Biochemist: What surface does this nanobody cover? The target is a GTP-binding protein from the Terrabacteria group, possibly just one domain.

Target: SMQYTFTTAIDRQLFYQFIMRLPDSVLRLKGFVTFRDLPEVTYEFQYAMGLPEYGIIDKEVPLTIVIIGESLDTNRLRNQLDMIQFT

Starting nanobody: QVQLVESGGRLVQTGGSLRLSCAASGDTSSIYFMGWFRQAPGKEREFVAAISWSDGDTYYADSVAGRFTISRDNAKNTVALQMNSLKPEDTAIYYCAAKLRYSDGEYEDYWGQGTQVTVSS

The two are predicted to dock like this:
Amino acid sequence: SMQYTFTTAIDRQLFYQFIMRLPDSVLRLKGFVTFRDLPEVTYEFQYAMGLPEYGIIDKEVPLTIVIIGESLDTNRLRNQLDMIQFT
Amino acid sequence: QVQLVESGGRLVQTGGSLRLSCAASGDTSSIYFMGWFRQAPGKEREFVAAISWSDGDTYYADSVAGRFTISRDNAKNTVALQMNSLKPEDTAIYYCAAKLRYSDGEYEDYWGQGTQVTVSS
Repeated sequence: SMQYTFTTAIDRQLFYQFIMRLPDSVLRLKGFVTFRDLPEVTYEFQYAMGLPEYGIIDKEVPLTIVIIGESLDTNRLRNQLDMIQFT
Repeated sequence: QVQLVESGGRLVQTGGSLRLSCAASGDTSSIYFMGWFRQAPGKEREFVAAISWSDGDTYYADSVAGRFTISRDNAKNTVALQMNSLKPEDTAIYYCAAKLRYSDGEYEDYWGQGTQVTVSS
């Protein structure tokens, strides 16, 4: 598995593109993100079996996602997440 | 040190097309991403598009997805932004940007001087 922490709110569309392009080696993704278009809301995000699911939480938590899978290309995943972080 | 030089900005009609180019020179070996941002009068600079140097993946702001295409010129340290179906809302100064990542984990950003794109109705 790998873990990634965002330091700021991120672009919603770029994050959705990342989720929709996840390779088959990724089995689950879960964690918390905040989007720039609604920065006061933190989403609890889950992904399994190709199906994203999310809810809203009412507290401040680290903006950390955990990616779980087999034979993960962690360098490529980090590059993709870095791109989202630095926009 | 890296220098970025944009070209191609001009006045075009709504529905038109335009191609921007950005050439990078200097110590370009550490380029991690290159891309485009834009700034309209009275607004903050916003992300437009980027391409990853390591894997060639492309990324687009929602407002331009499907209309703009970023590409890398393999023979040069040059990125291009093909802008189709232009709208008055695309009027802005377009800035080329590069993010470098060094072997020690340090990052550094470089910006071009900008090129004006104006889309008339």

Structural biologist: It covers two helical stretches and the target's C-terminal tail. Every structure and binding effect here, however believable, is a prediction rather than a measurement. Numbering runs sequentially along each chain, without an antibody scheme.

Biochemist: What does F33I do in the binder's CDR1?

Structural biologist: F33 rests against target D82 and M83. The mutation is computed to be favorable, making this design the current lead, the basis for further mutations and comparisons. I33 keeps both contacts and adds target F86, which binder F37 and A50 now reach as Y107 lets go. A smaller hydrophobic side chain may let F86 settle closer to the framework.

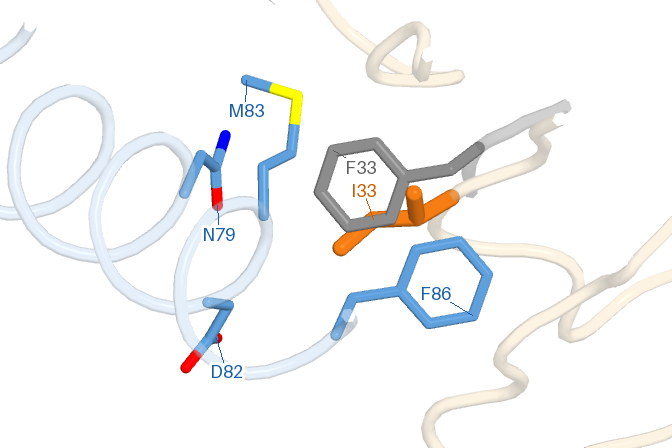
F33I beside target N79, D82, M83 and F86, with the old side chain gray, the new one orange and target residues blue. Dashes in these pictures mark polar contacts in a single prediction; the discussion ignores those that don't recur across predictions.

Biochemist: And S54T, in CDR2?

Structural biologist: S54 hydrogen-bonds to target N79. The change is computed to be about neutral, so serine stays. Threonine makes the same bond, and its extra methyl apparently adds little.

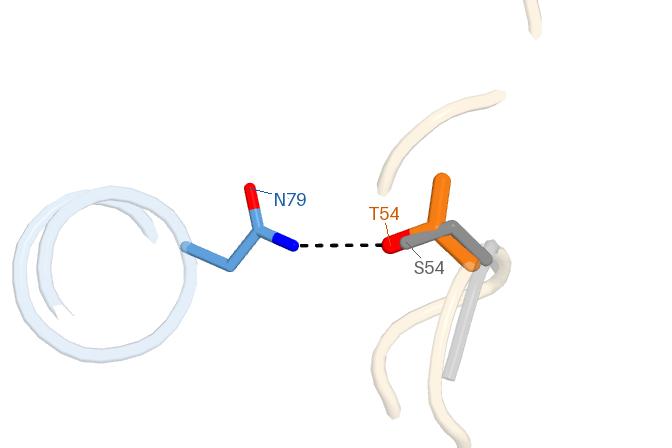
S54T beside target N79.

Biochemist: What about D57Y with Y59N, also in CDR2?

Structural biologist: D57 forms a salt bridge with target R76 and a hydrogen bond with Q80, while Y59 lies across both helices. The pair is computed to be strongly favorable and joins the current lead. Y57 lies against target R21, Q80 and M83, whereas N59 retains only L14. The new ring plausibly outweighs the packing lost at 59, though neither mutation is tested alone.

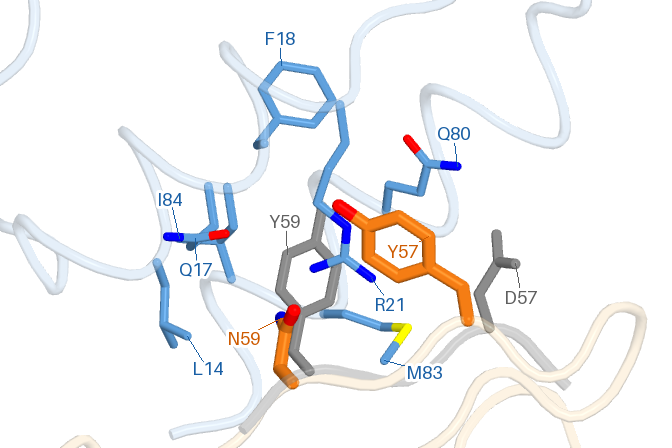
D57Y and Y59N among target L14, R21, Q80 and M83.

Biochemist: How does Y32L with D55F fare?

Structural biologist: In CDR1, Y32 nestles against target N79 and D82, hydrogen-bonding to both, while D55 in CDR2 pairs with target R76. This design is computed to be strongly unfavorable. L32 only grazes its neighbors, and F55 meets target N75, R76 and N79 without a salt bridge. Lost polar contacts at either position could be responsible.

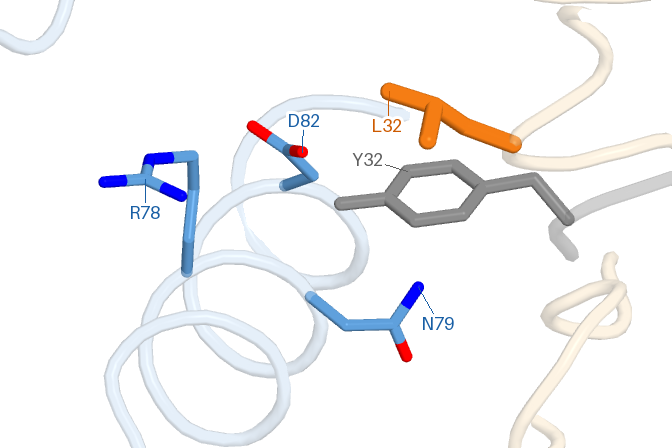
Y32L near target R78, N79 and D82.

Biochemist: What happens with I33W?

Structural biologist: I33 touches target D82, M83 and F86. Tryptophan is computed to be highly unfavorable. It keeps M83 and F86 but loses D82, and binder F37 parts from the target's tail. The bulky ring probably disturbs how the surfaces fit.

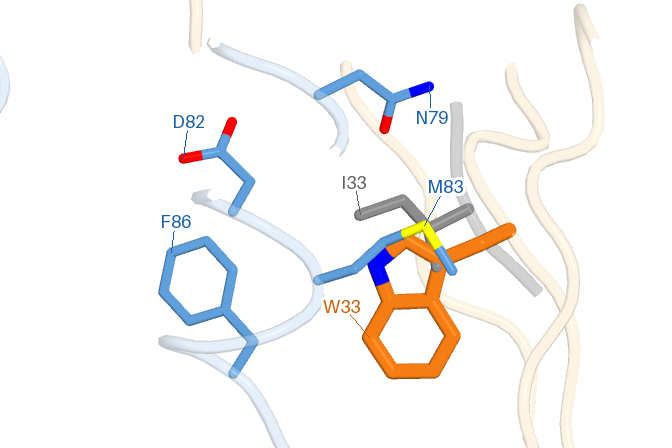
I33W beside target N79, D82, M83 and F86.

Biochemist: And G35I, T58V and A97T, one in each CDR?

Structural biologist: G35 skims target F86, A97 rests against it, and the T58 backbone hydrogen-bonds to target R21. Together the mutations are computed to be unfavorable. V58 preserves that bond and I35 still only skims F86, but T97, along with binder I33 and F37, loses hold of that ring. Disrupted packing there seems to outweigh new bonds from binder R101 to target N79 and D82.

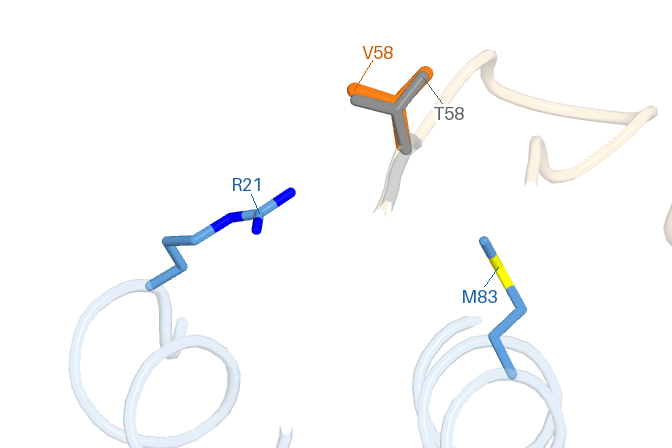
T58V near target R21 and M83.

Biochemist: What comes of Y32R with T58I?

Structural biologist: Y32 bonds to target N79 and D82, and T58 to target R21. Replacing both is computed to be very unfavorable. R32 finds no stable partner, and I58 loses the backbone bond, merely brushing target M83. Either loss could matter.

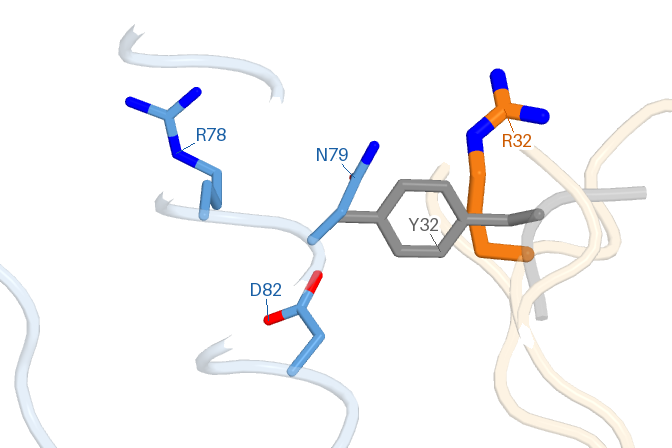
Y32R near target R78, N79 and D82.

Biochemist: And I33D alone?

Structural biologist: I33 sits against target D82, M83 and F86. Aspartate is computed to be strongly unfavorable, and the binder can no longer be placed reliably. Contacts therefore can't explain it, but a negative charge would presumably fit poorly between an acid and two hydrophobic side chains.

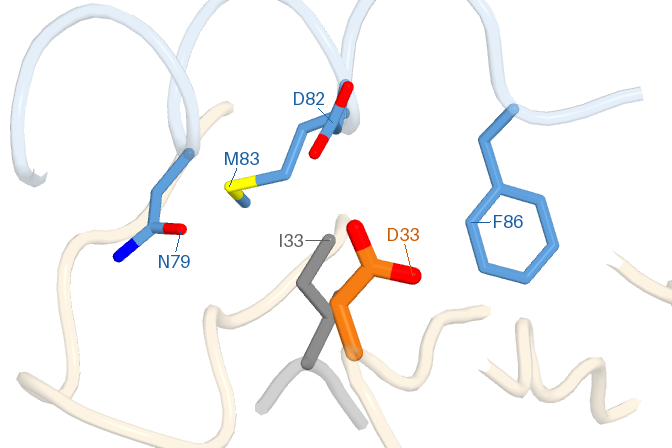
I33D with target N79, D82, M83 and F86.

Biochemist: Suppose Y32R comes with S52H and Y57D?

Structural biologist: Y32 and CDR2's S52 both hydrogen-bond to target N79, while Y57 covers target R21, Q80 and M83. The combination is computed to be sharply unfavorable. R32 forms a salt bridge with target D82, and H52 bonds to N79 and D82, yet D57 hardly reaches M83. The binder also loses its salt bridge to R76 and backbone bond to R21, so losses along CDR2 likely exceed the gains.

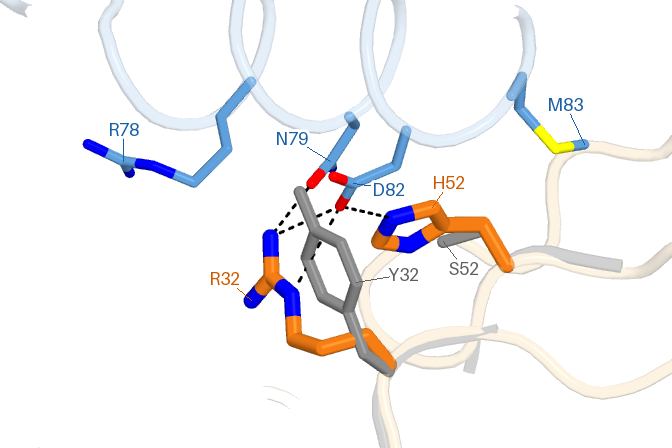
Y32R and S52H near target R78, N79, D82 and M83, with the old binder laid onto the new pose.

Biochemist: What about Y32D, I33V and R101Y?

Structural biologist: Y32 and I33 both contact target D82, and CDR3's R101 sits near the similarly charged target R78. This set is computed to be strongly unfavorable. Y101 now leans on R78 and V33 keeps isoleucine's partners, but D32 puts an acid beside D82, and binder Y57 slips off target R21 and Q80. The new repulsion may contribute.

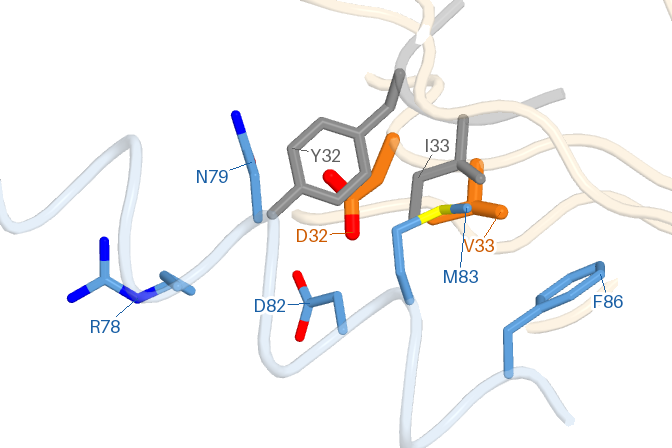
Y32D and I33V beside target R78, N79, D82, M83 and F86.

Biochemist: How do Y32T, T58A and A98G fare?

Structural biologist: Y32 holds target N79 and D82, T58 bonds to target R21, and CDR3's A98 grazes target F86. The design is computed to be unfavorable. A58 and G98 maintain their contacts, but T32 scarcely reaches N79, and binder S52 loses its bond there. A looser hold around N79 is one possible cause.

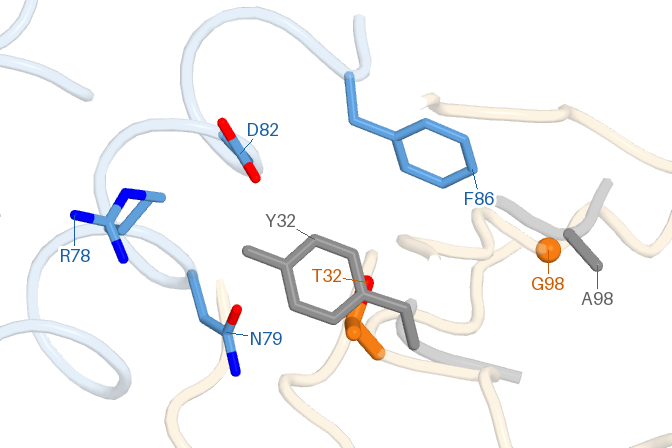
Y32T and A98G with target R78, N79, D82 and F86.

Biochemist: What happens with Y32F, A97M and Y107R?

Structural biologist: Y32 and CDR3's Y107 each hydrogen-bond to target D82 and rest against it, while A97 touches target F86. These mutations are computed to be highly unfavorable. No dependable binding arrangement emerges, so there are no new contacts to interpret. Removing both hydroxyls near D82, or crowding F86 with methionine, might be responsible.

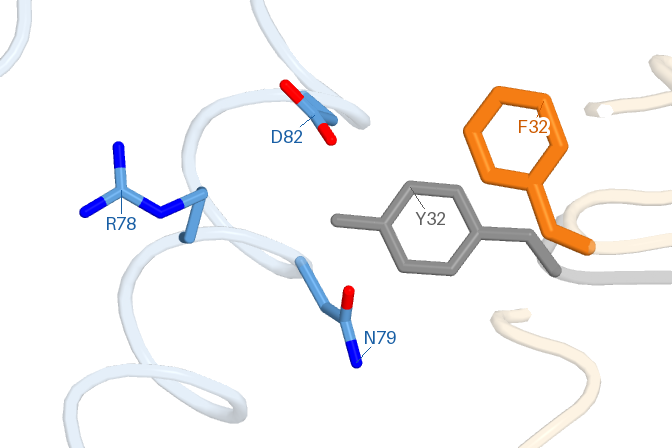
Y32F with target R78, N79 and D82.

Biochemist: And Y32T with G35Y and N59F?

Structural biologist: Y32 bonds to target N79 and D82, G35 skims target F86, and N59 touches only target L14. This combination is computed to be favorable and becomes the current lead. Y35 hydrogen-bonds to the target backbone at D82 and M83 and presses against M83 and F86, while binder I33 gives up F86. F59 spreads over target L14, Q17, F18, Q80, M83 and I84. T32 again makes little contact, so the two rings probably compensate, though their shares can't be separated.

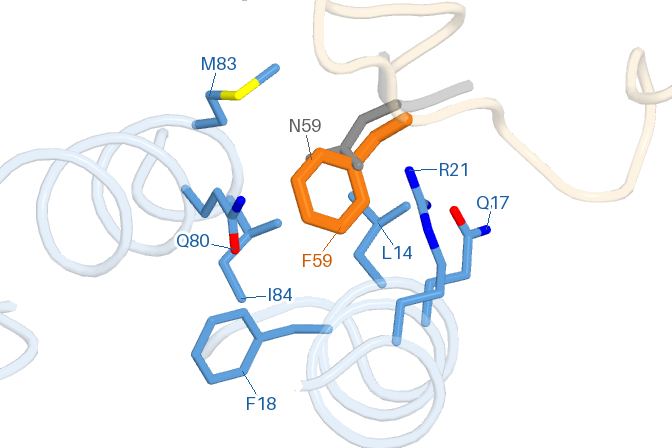
N59F among target L14, Q17, F18, Q80, M83 and I84.

Biochemist: What does Y57W do?

Structural biologist: Y57 lies against target R21, Q80 and M83, now also hydrogen-bonding to R21. The swap is computed to be roughly neutral, so the current lead keeps tyrosine. W57 covers the same residues and adds target R76, but lacks the hydrogen bond. Gain and loss may cancel.

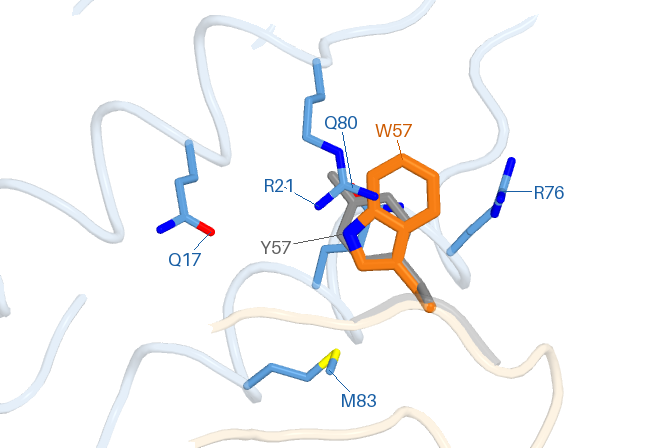
Y57W beside target R21, R76, Q80 and M83.

Biochemist: How about S52G, Y57T and F59Q together?

Structural biologist: All three old residues touch target M83. S52 also bonds to target N79, and the two rings span both helices. This design is computed to be strongly unfavorable. G52 only brushes M83, T57 retains M83 alone, and Q59 is left with target L14 and a hydrogen bond to Q17. Stripping away so much aromatic surface is a likely cause, although the serine's loss could contribute.

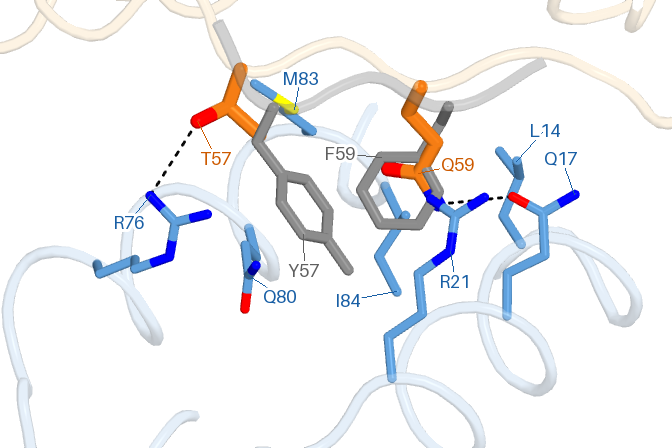
F59Q and Y57T among target L14, Q17, R21, Q80, M83 and I84.

Biochemist: And D55Y?

Structural biologist: D55 makes a salt bridge with target R76. Tyrosine is computed to be very unfavorable. Y55 merely grazes target N75 and N79, while binder S52 and Y57 lose their hydrogen bonds to N79 and R21. This single mutation suggests that the charge pair helps position CDR2, consistent with the earlier design containing D55F.

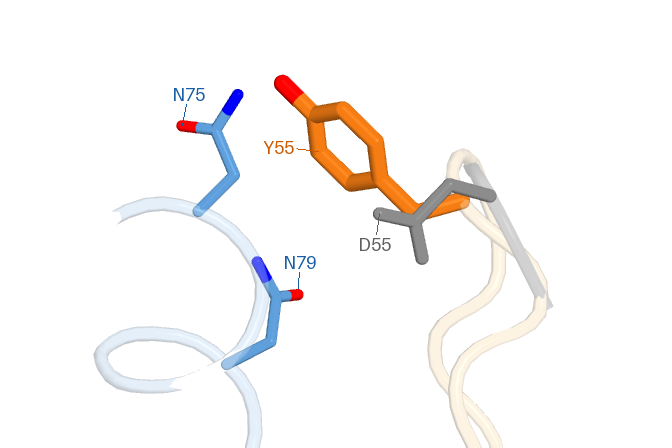
D55Y near target N75 and N79, with the old binder laid onto the new pose.

Biochemist: Which design comes out best overall?

Structural biologist: The current lead, which differs from the start by Y32T, F33I, G35Y, D57Y and Y59F. It is computed to be far more favorable than the starting nanobody, and its interface is predicted with confidence.

Final nanobody: QVQLVESGGRLVQTGGSLRLSCAASGDTSSITIMYWFRQAPGKEREFVAAISWSDGYTFYADSVAGRFTISRDNAKNTVALQMNSLKPEDTAIYYCAAKLRYSDGEYEDYWGQGTQVTVSS

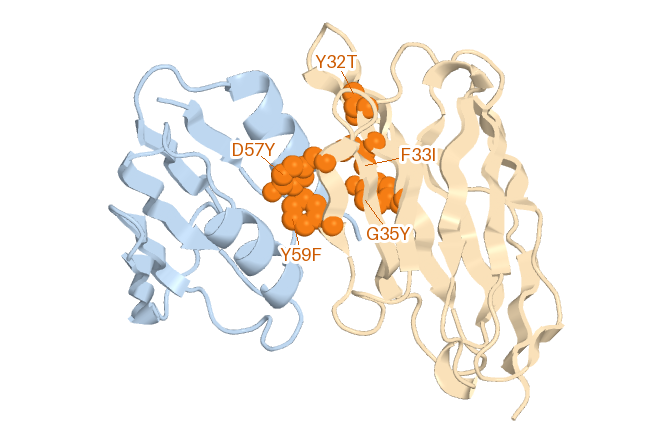
The whole final complex, with the target pale blue, the binder pale orange and side chains that differ from the start as orange spheres.

Biochemist: So what does this target want from a binder?

Structural biologist: The predictions favor hydrophobic cover around target M83 and F86. That means a medium-sized nonpolar side chain such as isoleucine at binder position 33, with framework F37 and F47 against F86. They also favor designs with tyrosine at 35, tyrosine or tryptophan at 57, and phenylalanine at 59, although the gains at those positions come from combined mutations.

Around that core, they favor keeping binder D55 opposite target R76, along with hydrogen bonds from S52 to target N79 and from the backbone at 58 to target R21. Replacing Y32 is computed to be favorable only alongside Y35 and F59. The clearest things to avoid are tryptophan or aspartate at 33 and an aromatic ring in place of D55. With less certainty, the predictions also disfavor small polar residues at 57, larger ones at 97 and charged ones at 32.